Edits to a minibinder against an Entotheonella carrier domain-containing protein

The target was a carrier domain-containing protein from Entotheonella, possibly a single domain of it.

Target sequence: MSNPFGTPEIKRALWHLIQQRTPSTWQLDELHHGLSLGEDGGLGLDSVAMVELFVACEDYFGLPFPVKMLEDSPPTVGQLIEHVQHYSSLPVR

Starting binder: SRIERMLRKIARSGGELTDEVIRELASFTPEERGEIAEQVFDEAKREYRRARREARRRGLSPADRRRLRRSILRAFGVAASIYIDYRRNA

Modelled complex:
Amino acid sequence: MSNPFGTPEIKRALWHLIQQRTPSTWQLDELHHGLSLGEDGGLGLDSVAMVELFVACEDYFGLPFPVKMLEDSPPTVGQLIEHVQHYSSLPVR
Amino acid sequence: SRIERMLRKIARSGGELTDEVIRELASFTPEERGEIAEQVFDEAKREYRRARREARRRGLSPADRRRLRRSILRAFGVAASIYIDYRRNA
Repeated sequence: MSNPFGTPEIKRALWHLIQQRTPSTWQLDELHHGLSLGEDGGLGLDSVAMVELFVACEDYFGLPFPVKMLEDSPPTVGQLIEHVQHYSSLPVR
Repeated sequence: SRIERMLRKIARSGGELTDEVIRELASFTPEERGEIAEQVFDEAKREYRRARREARRRGLSPADRRRLRRSILRAFGVAASIYIDYRRNA
């Protein structure tokens, strides 16, 4: 019925991974798609924590999280979800 | 190649962007700088994973683990700086 990486499953996984690296405690329903990972008005991750999150995401989802995702600004929760969904709709490799 | 030589130069400087490295990066196209940044980032991820495995296997001291982690994350900072700063100025 649902694929293993539907939006709720992706968001829950991100929530677990993010919780290990944020200065504050977040509830799952507080991770709306517009919420930035960054420090200004967002989850409060600095560049070090964001890189550690990327490595954790690669290990968990089995897909690359390249530095170009930081091109203009820290990504939002929604952008991470879309990134995982994009790779889930393509053949592996 | 020019990119491979630049990557080795960045690695020899401990992952820091010296003034000399910054000047040389300006001679690359934005696309080439993006590739350099991605490869620096990928190498730092590999080193972080290797250090994490070694810490589990060998029982590295907390100080050793912190030092390895700082070195890897400095390289990440360099890669992000290359991508953000030089993409912005292209």

The structures and outcomes here reflect how a computer model saw the interface, not anything measured in a laboratory.

The p.Arg49Phe + p.Arg52Tyr variant was dropped, predicted to bind far worse than its parent (the best design so far, here the starting binder). On the binder's third helix, Arg49 had formed salt bridges with target Glu58 and Asp59, and Arg52 with Asp59. The variant could not be placed reliably, probably because aromatic rings offer this acidic patch no positive charge.

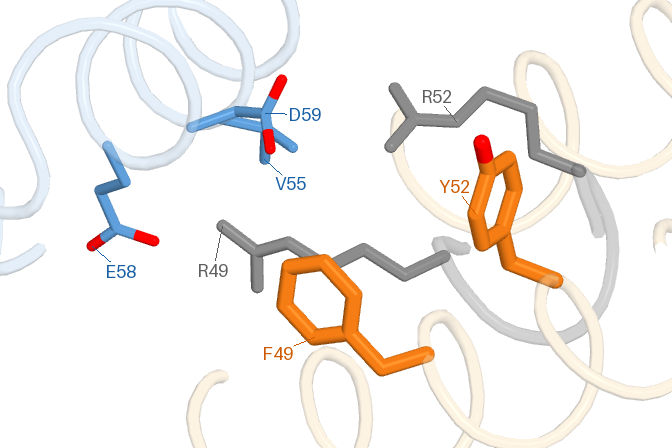
The p.Arg49Phe + p.Arg52Tyr edits near target Val55, Glu58 and Asp59, with old side chains gray, new ones orange and target residues blue. Here and below, any dashes link polar atoms that lie close in one sampled model; the text follows the consensus of the predictions, so the two can differ.

Next, p.Lys45Phe + p.Tyr83Asn made predicted binding much worse. Binder Lys45 had lain against target Val55, paired with Glu58 and hydrogen-bonded to the Phe65 backbone, while Tyr83, on the fourth helix, rested on target Val67, Lys68 and Glu71. No dependable pose emerged. Phenylalanine cannot make lysine's polar bonds and asparagine lacks tyrosine's broad face, so either could have been responsible.

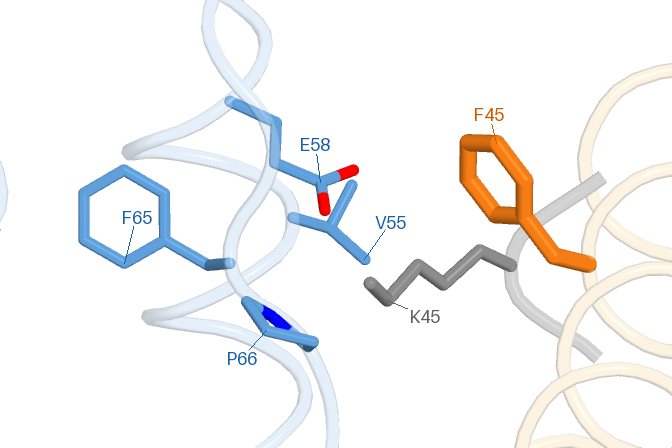
The p.Lys45Phe edit, laid onto the parent's pose, near target Val55, Glu58, Phe65 and Pro66.

With p.Lys45Asn + p.Arg49Gly, the design was modelled as a far looser binder than the parent, with no settled position. Both original side chains had reached across target Val55 to Glu58. Asparagine is short and neutral, and glycine has no side chain and tends to destabilize helices, so that acid was presumably left unpartnered.

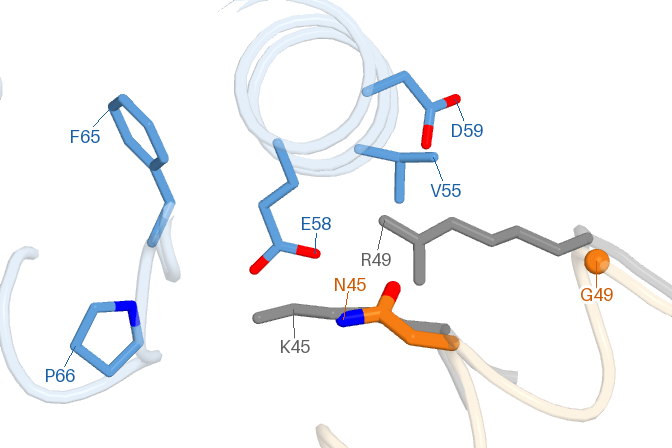
The p.Lys45Asn + p.Arg49Gly edits, laid onto the parent's pose, near target Val55, Glu58, Asp59, Phe65 and Pro66.

Owing to p.Lys45Ile + p.Tyr83Arg, the predicted complex weakened. The binder shifted, and its Ile45 met target Val48 instead of Val55, Glu58 and Phe65. Arg83 found no steady partner to replace the tyrosine's packing, and binder Glu38 lost its hold on target Pro66 and Val67. New contact between binder Ile72 and target Val48 apparently did not compensate.

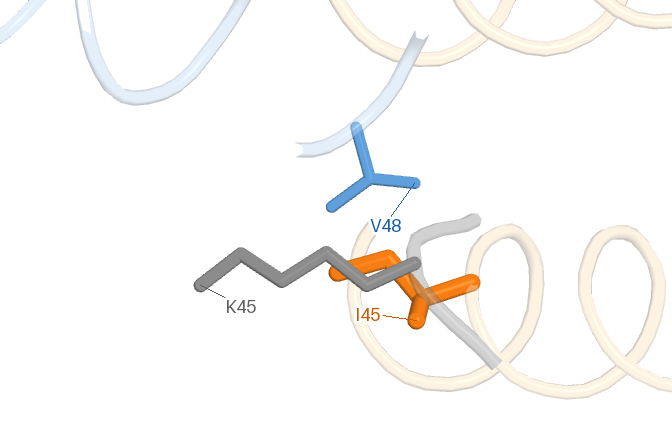
The p.Lys45Ile edit beside target Val48, with the old binder laid onto the new pose.

The effect of p.Lys45Val + p.Arg87Tyr was a reduction in predicted binding. In a different pose, binder Val45 also lay against target Val48, and Tyr87 made no lasting contact where arginine had paired with target Glu71. That the pose moved with both branched hydrophobic replacements suggested that the lysine's polar bonds helped hold the helix in register.

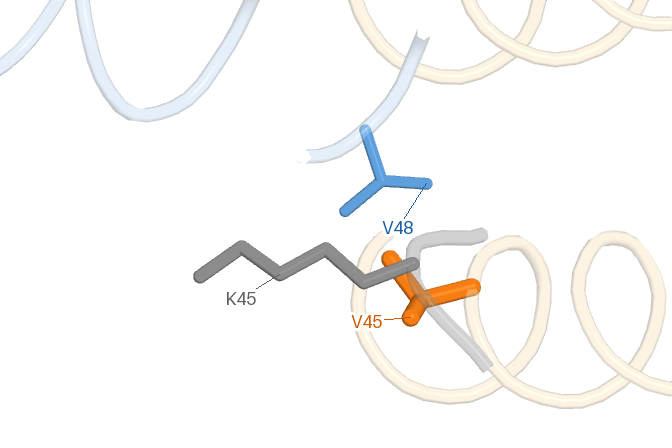
The p.Lys45Val edit beside target Val48, with the old binder laid onto the new pose.

The p.Phe41Tyr + p.Arg49Pro variant was discarded, with far poorer predicted binding and no trustworthy pose. Binder Phe41 had nestled against target Phe54, Pro66 and Val67, a nonpolar site that may not welcome a hydroxyl. Proline, meanwhile, removed Arg49's salt bridges and was liable to kink the helix.

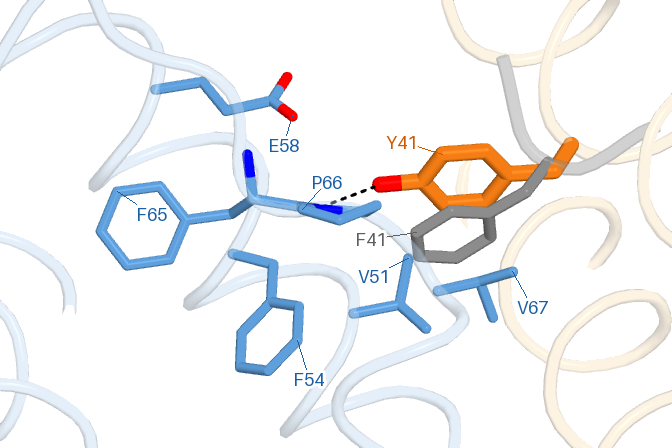
The p.Phe41Tyr edit among target Val51, Phe54, Glu58, Phe65, Pro66 and Val67.

The edits p.Ala37Gly + p.Tyr48Asn made the binder much worse in the prediction, leaving its placement uncertain. Its Ala37 had only grazed target Val67, while Tyr48 covered target Val55. Both replacements are smaller and poorer helix formers, so lost packing and a less stable third helix were both plausible causes.

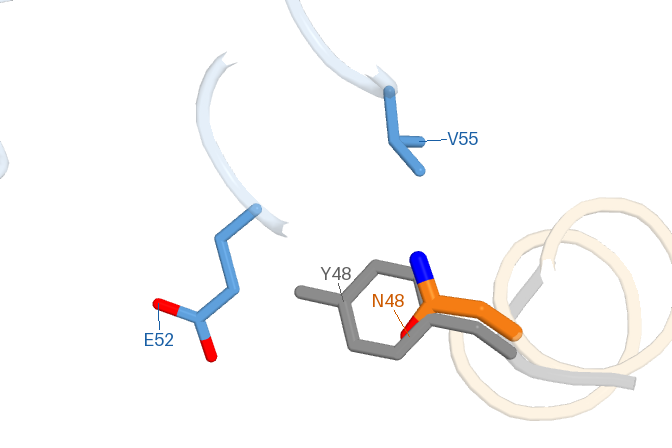
The p.Tyr48Asn edit, laid onto the parent's pose, near target Glu52 and Val55.

With p.Leu73Glu + p.Arg87Val, the design was predicted to bind far more tightly and became the parent. On the fourth helix, Leu73 had touched target Val48 and Val51, but Glu73 kept only Val48, and Val87 gave up the salt bridge to target Glu71. Those losses hardly explained the gain. Nearby, however, binder Ile72 settled onto target Val48 and Val51, and binder Arg69 switched from target Glu52 to Asp46, though binder Glu38 lost its bond to the target's Lys68 backbone. The helix may have seated better, but neither edit could be credited alone.

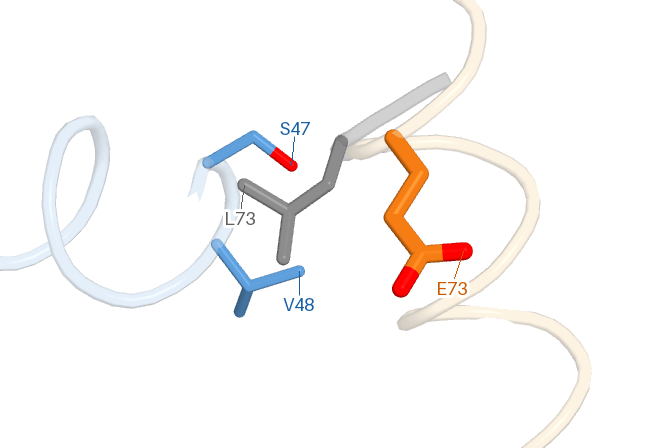
The p.Leu73Glu edit near target Ser47 and Val48, with the old binder laid onto the new pose.

Owing to p.Glu38Trp + p.Phe41Met, the modelled complex weakened greatly and had no reliable arrangement. Binder Glu38 had lain on target Pro66 and Val67 and hydrogen-bonded to the Val67 backbone, and Phe41 in this parent also reached target Leu70. Tryptophan probably could not reproduce that bond, nor flexible methionine the ring's fit.

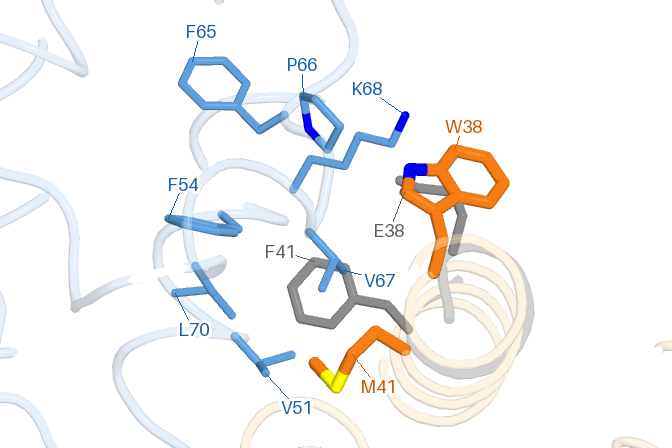
The p.Glu38Trp + p.Phe41Met edits near target Val51, Phe54, Phe65, Pro66, Val67, Lys68 and Leu70.

The effect of p.Phe41Tyr + p.Tyr48Ile was a large fall in predicted binding. Binder Tyr41 kept target Pro66 and Val67 and gained Val51, but lost Phe54 and Leu70, as though the hydroxyl kept the ring from seating. Ile48 retained target Glu52 and Val55 and added Val51. Elsewhere, binder Phe76 left target Met50, and binder Arg52 came near the like-charged target Arg21, both possibly adding to the cost.

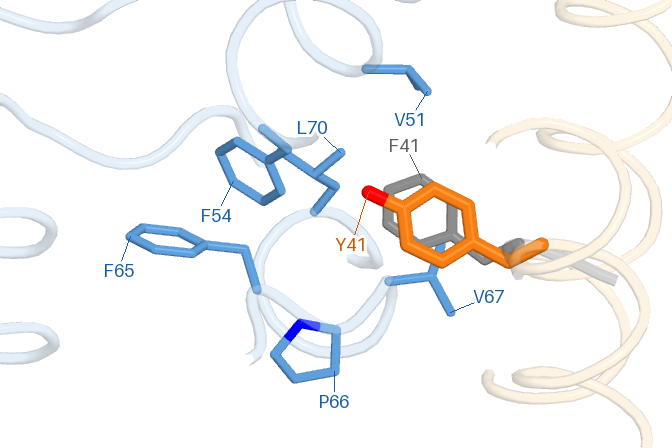
The p.Phe41Tyr edit among target Val51, Phe54, Phe65, Pro66, Val67 and Leu70.

The p.Phe41Met + p.Arg69Trp variant was set aside as a far weaker predicted binder. Of the phenylalanine's partners, binder Met41 kept only target Val67. Trp69 still touched target Val48 but could not pair with Asp46, and binder Glu73 slipped off Val48. Binder Glu38 regained its bond to the target's Lys68 backbone, seemingly small recompense.

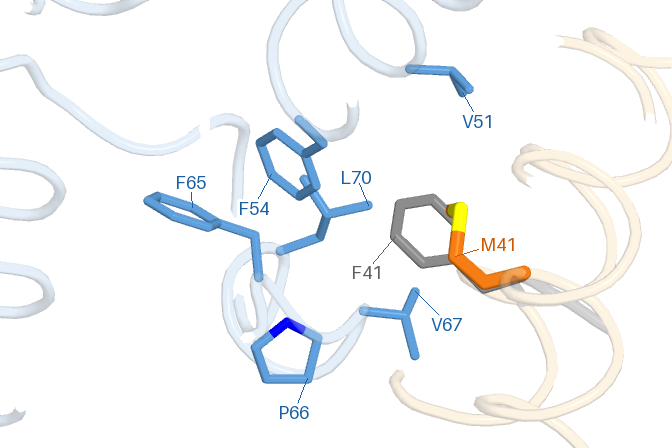
The p.Phe41Met edit among target Val51, Phe54, Phe65, Pro66, Val67 and Leu70.

Then p.Ala37Ser + p.Arg49Phe made predicted binding much poorer, with no credible pose. Binder Ala37 had only brushed target Val67, so I suspect the greater loss was Arg49's pairing with target Glu58 and Asp59, although the serine may have contributed.

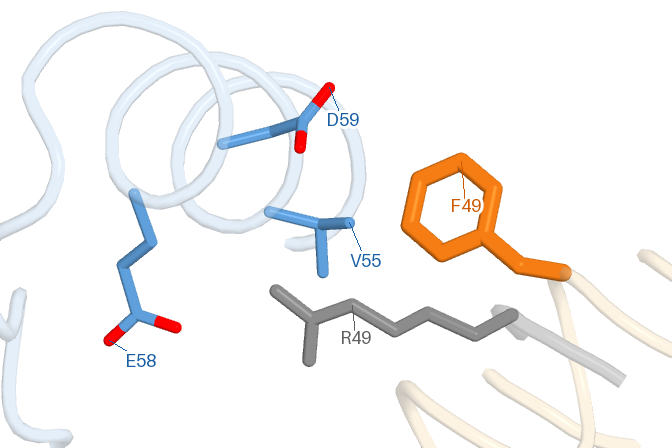
The p.Arg49Phe edit near target Val55, Glu58 and Asp59.

With p.Glu38Asn + p.Arg52Lys, the design was predicted to bind about as tightly as the parent, which was retained. Binder Asn38 preserved the packing on target Pro66 and Val67 and the backbone hydrogen bond, suggesting that this position needed no charge. Lys52 only just reached target Asp59, so the arginine's salt bridge there looked dispensable.

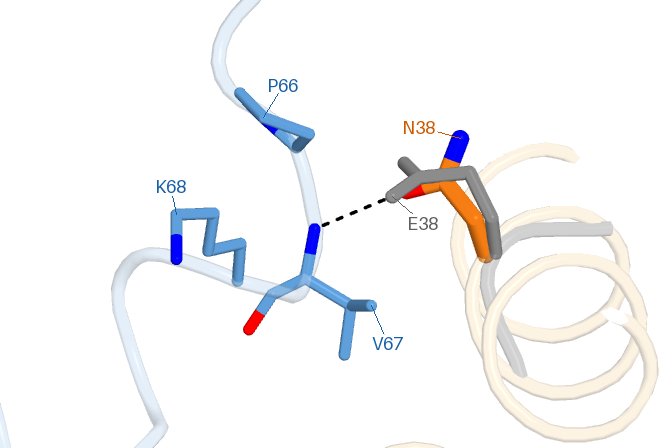
The p.Glu38Asn edit near target Pro66, Val67 and Lys68.

Owing to p.Glu38Gln + p.Phe76Tyr, the predicted complex strengthened, and this design became the parent. Binder Gln38 kept the glutamate's contacts, and Tyr76, like the phenylalanine, lay against target Ser47, Met50, Val51 and Leu70. Binder Ile84 lost contact with target Glu71. The contacts did not explain the gain, though shedding a negative charge beside an acidic surface, or adding a hydroxyl near target Ser47, might have helped.

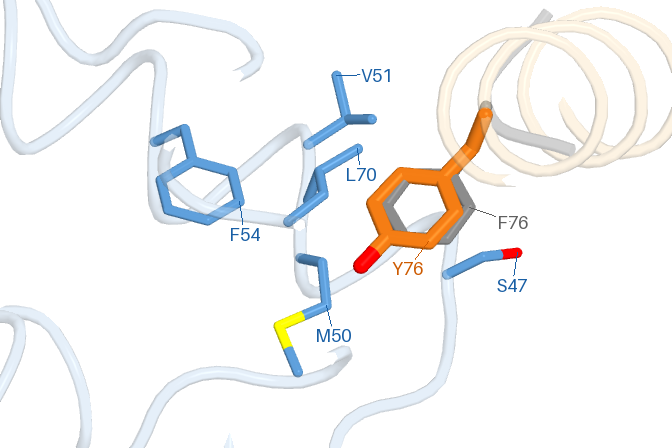
The p.Phe76Tyr edit among target Ser47, Met50, Val51, Phe54 and Leu70.

The effect of p.Arg69Lys + p.Glu73Leu on predicted binding was a steep reduction. Binder Lys69 stayed on target Val48 but lost the salt bridge to Asp46, so charge alone seemed no substitute for arginine's reach and forked tip. The restored Leu73 skimmed target Ser47 and Val48, just as glutamate did in this parent, but the reversal might still have mattered indirectly.

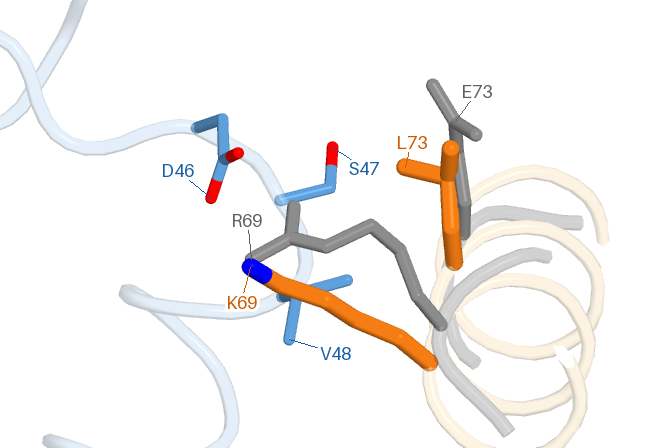
The p.Arg69Lys + p.Glu73Leu edits near target Asp46, Ser47 and Val48.

The p.Arg49Leu + p.Tyr76Trp variant was dropped, expected to bind far worse. Binder Leu49 preserved the packing on target Val55 without the bridges to Glu58 and Asp59, hinting that arginine offered more than its aliphatic stalk. Trp76 held target Ser47, Met50 and Leu70 but lost Val51, perhaps being too bulky to sit as tyrosine had.

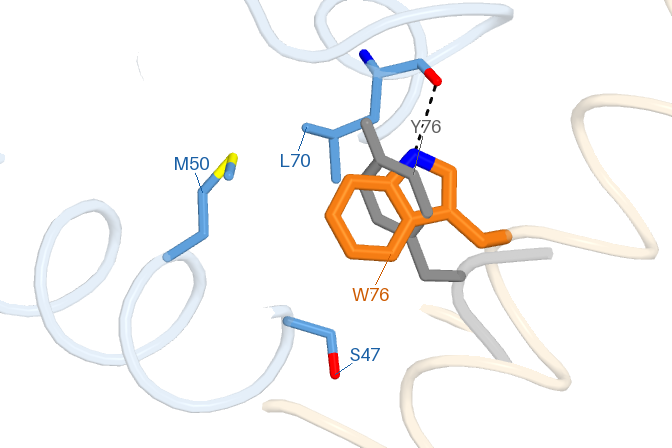
The p.Tyr76Trp edit near target Ser47, Met50 and Leu70, with the old binder laid onto the new pose.

The edits p.Ala37Val + p.Phe41Ile made predicted binding much worse and left the pose unresolved. Binder Ala37 now sat against target Val67, where valine may have been crowded, and isoleucine probably could not span target Phe54, Pro66, Val67 and Leu70 as the ring had.

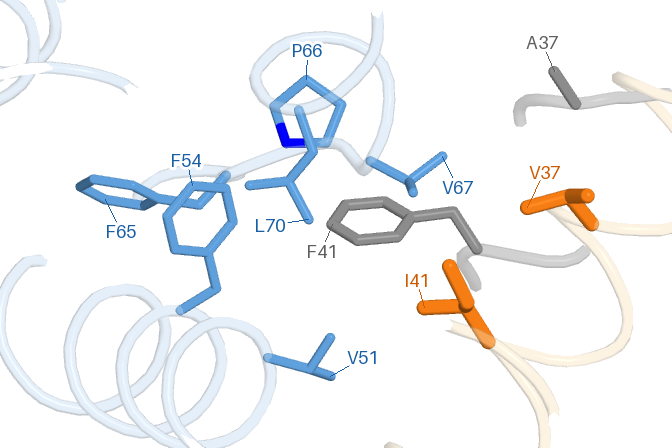
The p.Ala37Val + p.Phe41Ile edits near target Val51, Phe54, Phe65, Pro66, Val67 and Leu70.

With p.Ala51Met + p.Ala79Ser, the design was modelled as about as tight a binder as the parent, which stayed. Binder position 51 had no steady target contact with either side chain, and Ser79 lightly touched target Val67, as alanine had, along with Leu70. Binder Tyr48 gained target Val51 and binder Glu73 gained target Ser47, to no evident benefit.

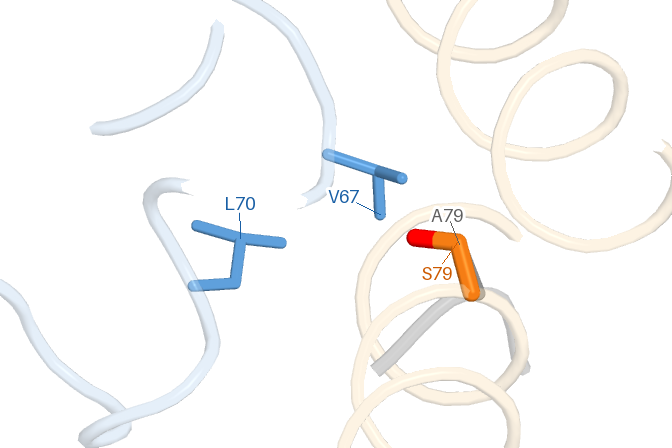
The p.Ala79Ser edit near target Val67 and Leu70.

The best design overall carried p.Glu38Gln + p.Leu73Glu + p.Phe76Tyr + p.Arg87Val. It had a confidently modelled interface and was predicted to bind far better than the starting binder.

Final binder: SRIERMLRKIARSGGELTDEVIRELASFTPEERGEIAQQVFDEAKREYRRARREARRRGLSPADRRRLRRSIERAYGVAASIYIDYVRNA

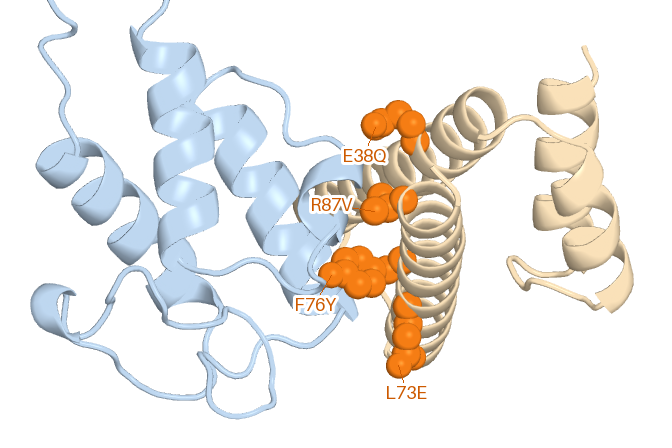
The final complex, with the target pale blue, the binder pale orange and side chains that differ from the start as orange spheres.

For this target, the predictions favored a hydrophobic center flanked by long, positively charged side chains, with the caveat that edits always came in pairs. At the center, they favored binder Phe41 against target Phe54, Pro66, Val67 and Leu70, binder Tyr76 against target Ser47, Met50, Val51 and Leu70, and binder Ile72 on target Val48 and Val51. Binder Tyr48 over target Val55 and binder Tyr83 over target Val67, Lys68 and Glu71 extended that packing, and Ala37 was best left alone.

Around it, they favored binder Lys45 for target Glu58 and the Phe65 backbone, binder Arg49 for target Glu58 and Asp59, and binder Arg69 for target Asp46. Binder position 38 suited a polar side chain able to bond to the target's Val67 backbone, with glutamine in the best design. Binder Glu73 and Val87 were worth keeping together despite little direct contact, while positions 51, 52 and 79 tolerated some change. The things to avoid, on these predictions, were uncharged residues at binder positions 45 and 49, lysine or tryptophan at 69, tyrosine or aliphatic replacements for Phe41, tryptophan at 38 or 76, and glycine or proline in the third helix.